User: The target is a fungal cytoplasmic protein, with this sequence: MSDTELTNHKRPLTDAVITVRCIKSFEYRTCKNLILQHVNLETTTVGDLKKLCIEKIKTTSGWKPYLNVQFDTLKLYTVAHGHKTMNLIINMEDEDDRLIYSDESAILAWIGVENETEISFFNREQYEVYKKNPDMKW

The starting nanobody, numbered sequentially like the target, is: QVQLVESGGGLVQAGGSLRLSCAASGFIFNIKVIAWYRQAPGKEREWVAAILVRYGLTKYADSVKGRFTISRDNAKNTVYLQMNSLKPEDTAVYYCYVAADALYWGQGTQVTVSA

Structure prediction before any mutation:
């Protein structure tokens, strides 16, 4: 990070804050935010992020209702200064899953994750059911 | 709707060169990262080179440093990977990737380097 970078990139790539929106149920719209601080975006992979989130869910008080969810999929929700999506639980503006981070070995910085990026974390099978019928009660 | 299309792959002997191109079929907003990835048979996809647009930085995997060059032609909306001094270990399907208003992957182009 250069000293001449003066805009909204005040945190270096090695020390970012990421909001992970952990979805328990699409049907009941239950989710809870996990705030990860001090994330090194230059060394952390998609797979590493999943492991970190799962460990935090297991060891942080107040997460017991989430222990039975098989969290396996990360999907971009928003980035800093990005467009906010209309769906309050998950970004559904992609029809071809192009917002899913499918490459476990990808380093976060090099796939566009930045400080203050919001990422949804959920069970893929539940998500696929939801996609077929996102239902009118939302 | 917008798709990334790679071209320029093929068969080349070790020590040779290839230039890969990646073009978008439409407009992409708010580009943050432009990258090349590759996947060899039986292996996981791996990062090769990237332009971190917000930081003005280019980065390369250690295995390709000094041999590969990523570049961008904004006028043509095209990204290139110049691959020199190719080795059989560079044999893979090469994918263009753009992180922007969405995450865009190309369908890939095969590069085969014979001994």
């Amino acid at each position: 990070m250069s000293d001449t970078e003066l805009t909204n990139h005040k945190r270096p790539l090695t020390d970012a804050v990421i909001t992970v929106r952990c979805i328990k149920s699409f049907e009941y719209r239950t989710c809870k935010n996990l705030i990860l601080q001090h994330v090194n975006l230059e060394t952390t992979t998609v797979g590493d992020l999943k492991k970190l989130c799962i460990e935090k869910i297991k060891t942080t008080s107040g997460w017991k209702p989430y222990l039975n969810v098989q969290f396996d999929t990360l999907k971009l929700y928003t980035v800093a200064h990005g467009h906010k999506t209309m769906n309050l639980i998950i970004n559904m503006e992609d029809e071809d899953d192009r917002l899913i981070y499918s490459d476990e070995s990808a380093i976060l910085a090099w796939i566009g994750v930045e400080n203050e990026t919001e990422i949804s974390f959920f069970n893929r099978e539940q998500y696929e059911v939801y996609k077929k019928n996102p239902d009118m009660k939302w | 709707q917008v798709q990334l299309v790679e071209s320029g792959g093929g068969l080349v002997q070790a020590g040779g060169s290839l230039r890969l191109s990646c073009a978008a079929s439409g407009f992409i907003f708010n580009i943050k990262v432009i990258a090349w990835y590759r996947q060899a048979p039986g292996k996981e996809r791996e990062w090769v080179a990237a332009i971190l647009v917000r930081y003005g930085l280019t980065k390369y995997a250690d295995s390709v440093k000094g041999r590969f060059t990523i570049s961008r032609d904004n006028a043509k909306n095209t990204v290139y990977l110049q691959m020199n001094s190719l080795k059989p270990e560079d044999t893979a399907v090469y994918y263009c990737y753009v992180a922007a208003d969405a995450l865009y992957w190309g369908q890939g182009t095969q590069v085969t380097v014979s001994a």

Model: None of the binders here has been made or tested; their structures and binding effects are all predictions.

User: Does Tyr55Ala/Ala99Ser reduce the binder's affinity for the target?

Model: Yes, it reduces predicted affinity. Tyr55 originally rests against target Leu13, while Ala99 grazes target Ile111 and Gly112. The mutant cannot be placed reliably, so its contacts offer no explanation. The starting design remains the parent.

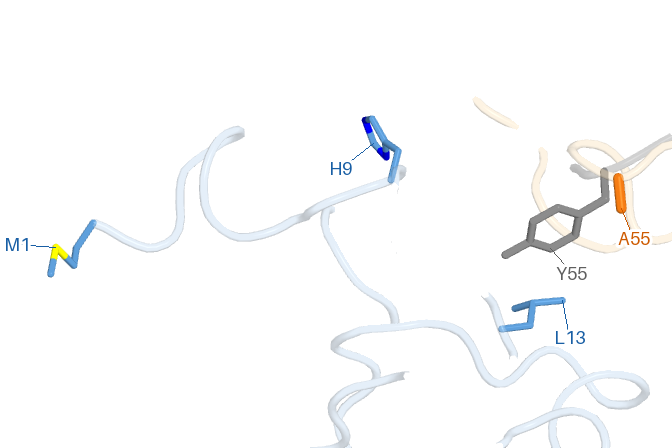
Tyr55Ala is shown near target His9 and Leu13, with the old side chain gray, the new one orange and target residues blue. These views use one predicted model apiece and draw its polar contacts as dashes; the discussion ignores those that don't recur across predictions.

User: Is the interaction likely to be reinforced by Lys32Arg/Ala50Ile/Ala100Ser?

Model: Yes, likely reinforced in the prediction, and this mutant becomes the parent. In CDR1, Lys32 lies against target Glu114; Arg32 adds a salt bridge to it, contact with target Val79 and a hydrogen bond to the target's Ala80 backbone. In CDR2, Ile50 reaches target Trp110, where alanine has no lasting contact. Ser100 only brushes target Leu76. No single swap can take the credit.

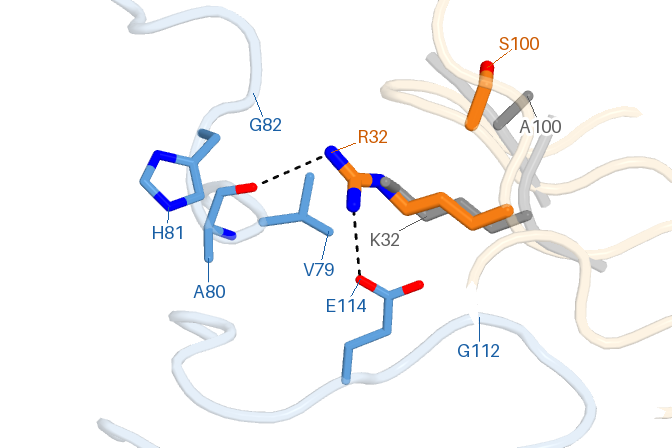
Lys32Arg/Ala100Ser is shown with target Val79, Ala80 and Glu114.

User: Does Asp101Leu improve binding?

Model: Yes, predicted binding improves, and the swap is carried forward. This CDR3 position trades a hydrogen bond to the target's His83 backbone for light contact with target Leu76, Val79 and Leu99. That nonpolar patch plausibly suits leucine better than a charged group. The binder also shifts, bringing its Ile28 against target His81 and its Tyr55 against target Lys10.

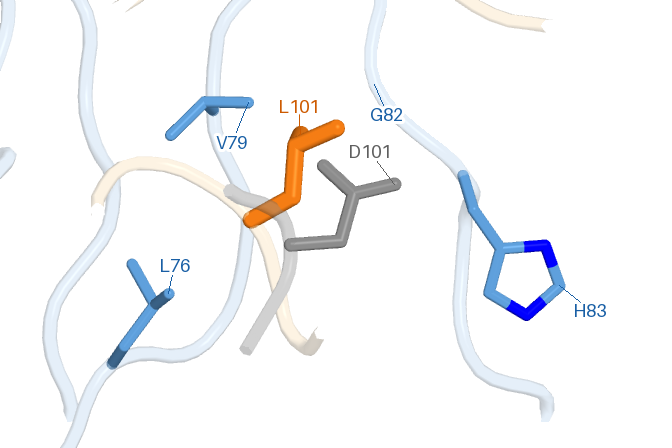
Asp101Leu is shown with target Leu76, Val79 and His83.

User: Does Arg32Met/Ala102Lys leave binding unchanged?

Model: No, predicted binding drops sharply, so the parent stays. Arg32 has a salt bridge to target Glu114 and hydrogen bonds to the target backbone at Ala80 and His81; Met32 holds no stable contact. Lys102 reaches target Arg98 in a shifted pose. Both losing a charge pair and bringing two positive charges together could contribute.

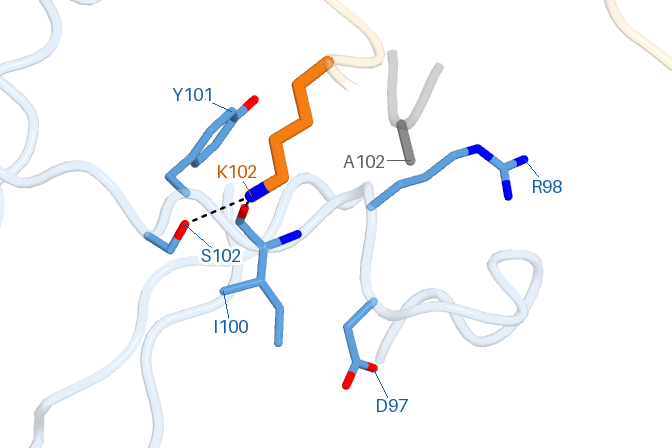
Ala102Lys is shown near target Asp97 and Arg98, with the parent overlaid on the new pose.

User: Does Ile28Leu/Arg32Gln/Leu52Asn reduce affinity?

Model: Yes, computed affinity falls. Leu28 loses isoleucine's contact with target His81, and Gln32 merely skims target Glu114, without arginine's bonds. Asn52 gives up leucine's contact with target Leu13, though it stays against target Trp110 and hydrogen-bonds to the target's Ala109 backbone. The binder moves too, so the cause is hard to assign.

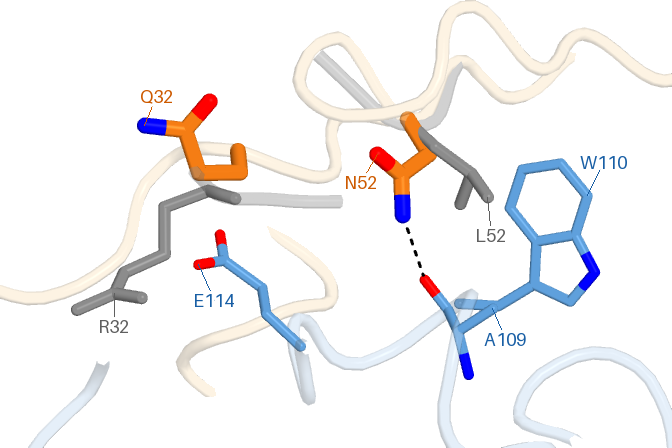
Arg32Gln/Leu52Asn is shown with target Ala109, Trp110 and Glu114, with the parent overlaid on the new pose.

User: Is Ile31Leu/Arg32Leu/Leu103Ser likely to reinforce the interaction?

Model: No, it is predicted to undermine it severely. Binder position 31 remains marginal, and Ser103 keeps leucine's backbone hydrogen bond with target Arg98. Leu32, however, loses all of arginine's contacts as the binder shifts. This again suggests a role for positive charge near target Glu114, without isolating it.

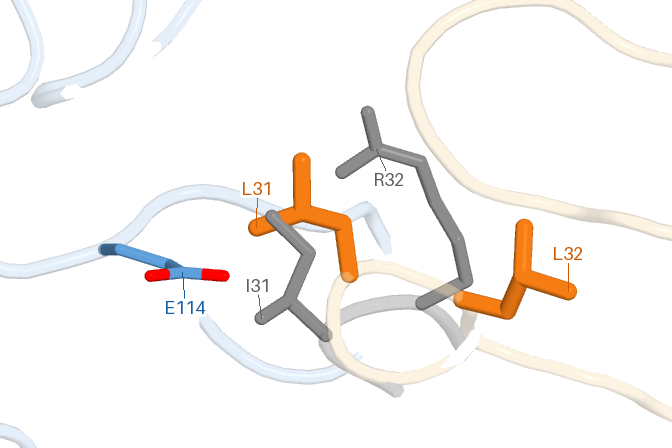
Ile31Leu/Arg32Leu is shown beside target Glu114, with the parent overlaid on the new pose.

User: Does Leu103Glu improve binding?

Model: No, it makes modelled binding worse. The pose changes and the backbone hydrogen bond with target Arg98 disappears, leaving Glu103 in glancing contact with target Arg98, Ile100 and Ile111. With no salt bridge formed, the acid may pay a price for sitting beside nonpolar side chains.

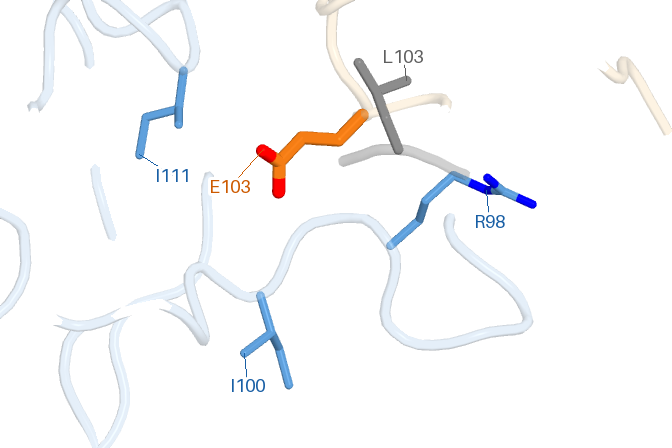
Leu103Glu is shown with target Arg98, Ile100 and Ile111, with the parent overlaid on the new pose.

User: Does Val33Tyr leave binding unchanged?

Model: No, predicted binding goes down greatly. Val33 sits against target Gly112, a close approach to the backbone that probably leaves little room for an aromatic ring. That remains an inference, because the mutant has no dependable pose.

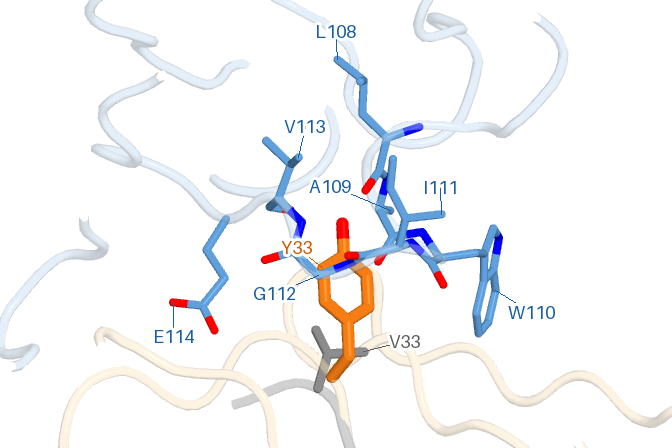
Val33Tyr is shown near target Trp110, Ile111 and Gly112, with the mutant overlaid on the parent's pose.

User: Does Phe29Gly/Arg54Asn reduce affinity?

Model: No, it raises predicted affinity, and this mutant is the new parent. Arg54 only grazes target Pro12, whereas Asn54 lies against target Glu114 and hydrogen-bonds to it. Neither residue at binder position 29 has a persistent contact, although glycine could alter the loop. The binder resettles with its Val33 and Trp47 against target Trp110, while its Ile28 leaves target His81. Either swap could drive the gain.

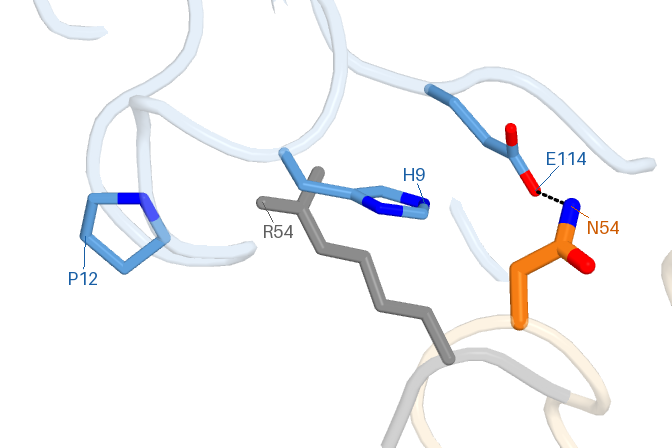
Arg54Asn is shown with target His9, Pro12 and Glu114.

User: Is the interaction likely to be reinforced by Tyr55Trp/Tyr97Gly/Ala102Val?

Model: No, it is expected to be badly undermined. Trp55 and Val102 keep their predecessors' contacts and add target His9 and Leu99, respectively. Gly97 loses tyrosine's hydrogen bond to the target's Trp110 backbone, and binder Ala99 comes away from target Ile111. Glycine might loosen the base of CDR3, but the swaps' effects cannot be separated.

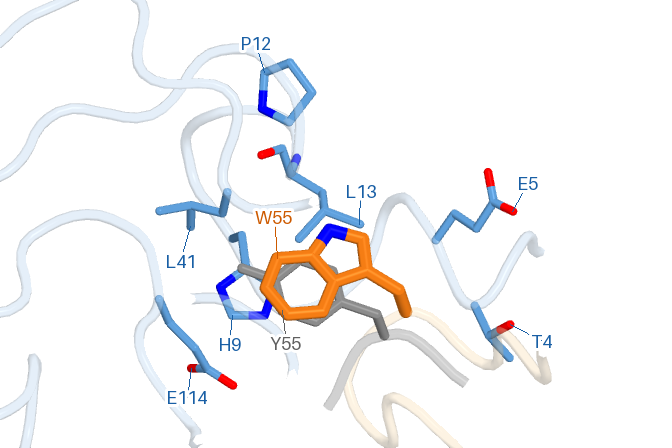
Tyr55Trp is shown with target His9, Leu13 and Glu114.

User: Does Leu52Ile/Asn54Tyr/Ala102Leu improve binding?

Model: No, it's roughly neutral in the prediction, so the parent stays. Binder position 52 moves from target Ala109 and Trp110 to Leu13. Tyr54 exchanges the hydrogen bond with target Glu114 for contact with target Leu6 and His9, and Leu102 adds target Leu99. Gains and losses may cancel.

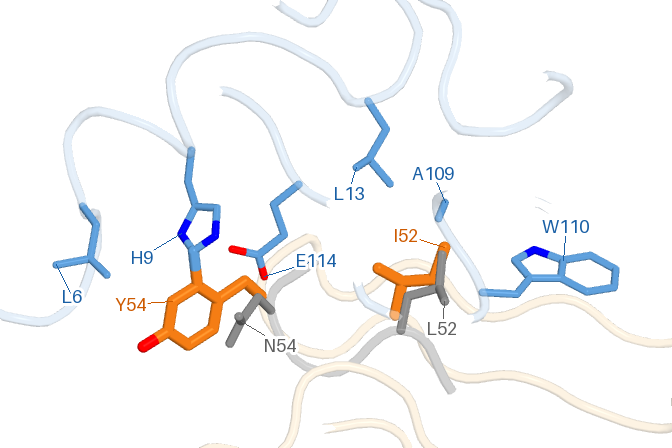
Leu52Ile/Asn54Tyr is shown with target Leu6, His9, Leu13, Trp110 and Glu114.

User: Does Arg32Lys/Val33Ala/Ile50Ala leave binding unchanged?

Model: No, computed binding falls steeply. Lys32 retains the salt bridge with target Glu114. Val33 and Ile50 both press on target Trp110 in the parent, but Ala33 meets target Ile111 instead, and Ala50 scarcely reaches the tryptophan. The shifted binder also loses the salt bridge from its Lys59 to target Glu42. Thinner packing around the tryptophan is a plausible cause.

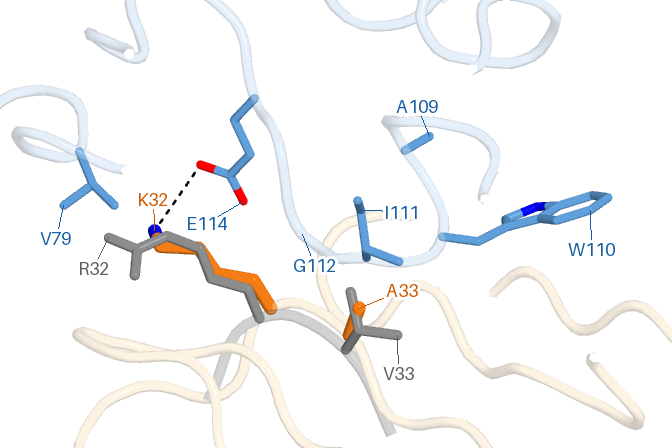
Arg32Lys/Val33Ala is shown with target Trp110, Ile111 and Glu114.

User: Does Arg32Ile/Ala99Trp reduce affinity?

Model: Yes, it greatly reduces predicted affinity. Ile32 still touches target Glu114 but cannot form a salt bridge. Trp99 keeps alanine's contact with target Ile111, hydrogen-bonds to its backbone and reaches target Leu76 and Gly112. Meanwhile, binder Leu101 loses target Leu76 and Val79, and binder Leu103 loses target Ile111. The large ring may gain its contacts by displacing its neighbours.

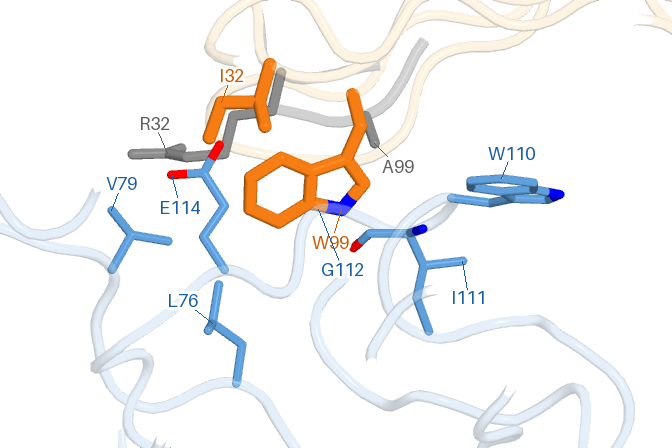
Arg32Ile/Ala99Trp is shown with target Leu76, Ile111, Gly112 and Glu114.

User: Is Lys59Arg likely to reinforce the interaction?

Model: No, the predicted interaction is left about as it is, and the parent keeps lysine. Both side chains form a salt bridge with target Glu42, suggesting that either positive group serves.

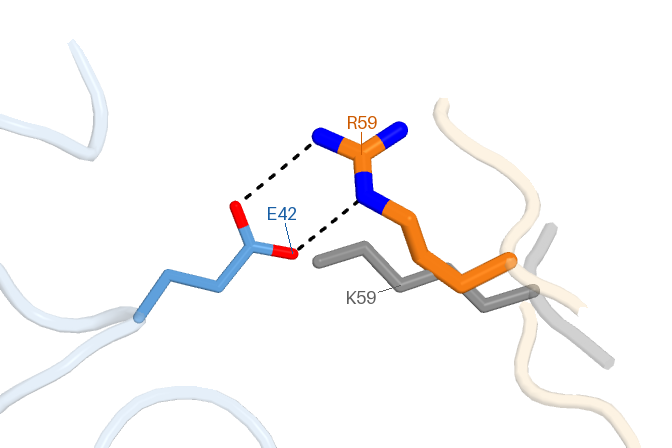
Lys59Arg is shown beside target Glu42.

User: Does Leu103Asp/Tyr104Thr improve binding?

Model: No, it makes predicted binding much worse. In the parent, Leu103 rests on target Ile111 and Tyr104 on target Arg98; their replacements make only faint contact. Binder Tyr97, Ala99 and Leu101 lose interactions too, so these smaller polar residues may unsettle much of CDR3.

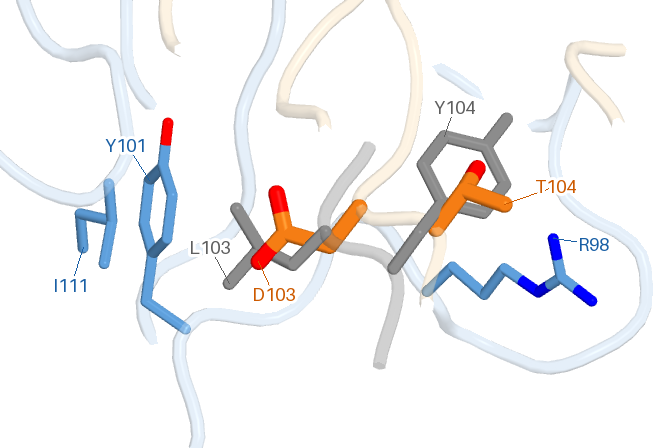
Leu103Asp/Tyr104Thr is shown with target Arg98, Tyr101 and Ile111.

User: Does Ile50Gln leave binding unchanged?

Model: No, modelled binding drops sharply. Both residues lie against target Trp110, so contacts alone don't explain it. Covering a polar amide with the indole ring may cost hydrogen bonds to water, a penalty isoleucine avoids.

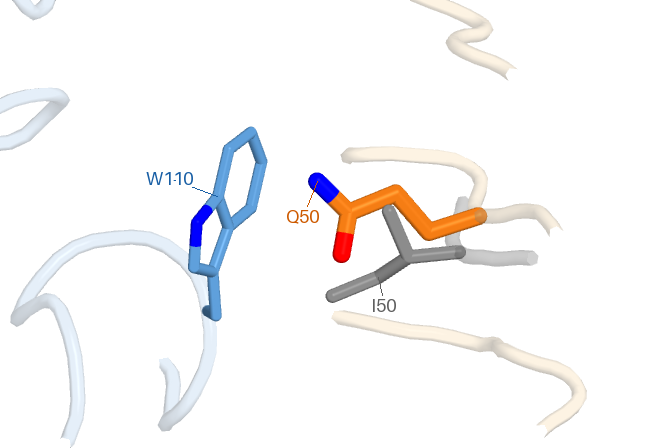
Ile50Gln is shown beside target Trp110.

User: Does Arg32Lys alone reduce affinity?

Model: No, it leaves predicted affinity about the same, and the parent keeps arginine. Lysine preserves the contacts with target Val79 and Gly112 and the salt bridge to target Glu114. This suggests that the large loss with Arg32Lys/Val33Ala/Ile50Ala comes mainly from one or both alanines.

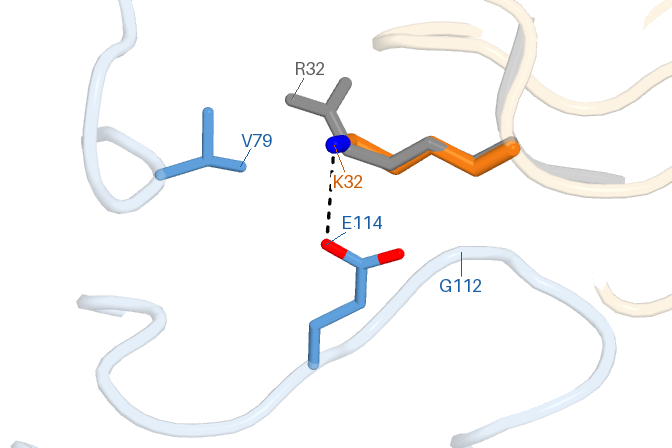
Arg32Lys is shown with target Val79, Gly112 and Glu114.

User: Is the interaction likely to be reinforced by Ile50Leu/Tyr97Ser?

Model: No, it is expected to stay much as it is, and the parent is retained. Leu50 covers target Trp110 as isoleucine does. Ser97 loses the hydrogen bond to that residue's backbone, and binder Leu103 leaves target Ile111. Those two contacts therefore seem dispensable here, unless Leu50 compensates.

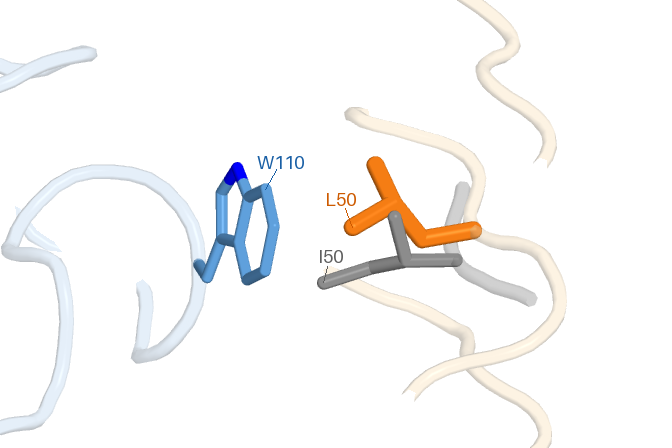
Ile50Leu is shown beside target Trp110.

User: Which design comes out best overall?

Model: The design carrying Phe29Gly/Lys32Arg/Ala50Ile/Arg54Asn/Ala100Ser/Asp101Leu is predicted to bind far better than the start, with a confidently modelled interface.

Its sequence is: QVQLVESGGGLVQAGGSLRLSCAASGFIGNIRVIAWYRQAPGKEREWVAIILVNYGLTKYADSVKGRFTISRDNAKNTVYLQMNSLKPEDTAVYYCYVASLALYWGQGTQVTVSA

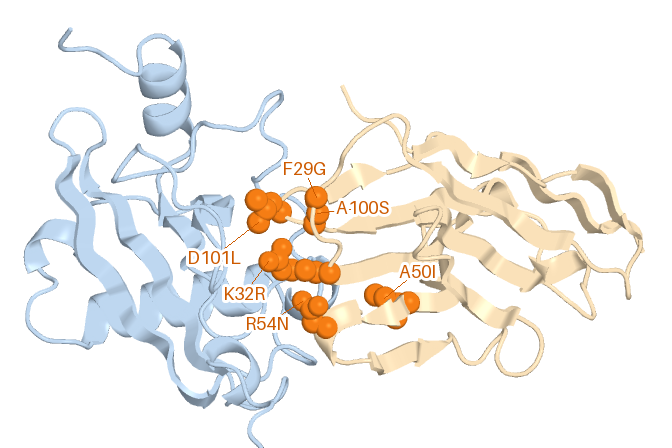
The whole final complex is shown with the target pale blue, the binder pale orange and side chains that differ from the start as orange spheres.

User: What does this target want from a binder?

Model: The predictions favor a nonpolar surround for target Trp110, supplied by binder Val33, Trp47, Ile50 and Leu52. Position 50 suits isoleucine and appears to accept leucine, while position 33 does best with compact valine.

They also favor arginine or lysine at binder position 32, opposite target Glu114. Every mutant lacking that charge fares worse, although each carries other swaps. Binder Asn54 and Tyr55 contact the same glutamate but appear less essential. Either lysine or arginine at binder position 59 pairs with target Glu42.

In CDR3, the favored arrangement puts binder Leu101 against target Leu76 and Val79, binder Ala99 and Leu103 against target Ile111, and binder Tyr104 against target Arg98.

The clearest things to avoid in the binder are tyrosine at 33, glutamine at 50 and glutamate at 103. Combined swaps also caution against shrinking 33 and 50 together, placing tryptophan at 99, or making 103 and 104 small and polar. The predictions favor side chains that match the local chemistry and leave their neighbours seated, rather than those that simply touch more of the target.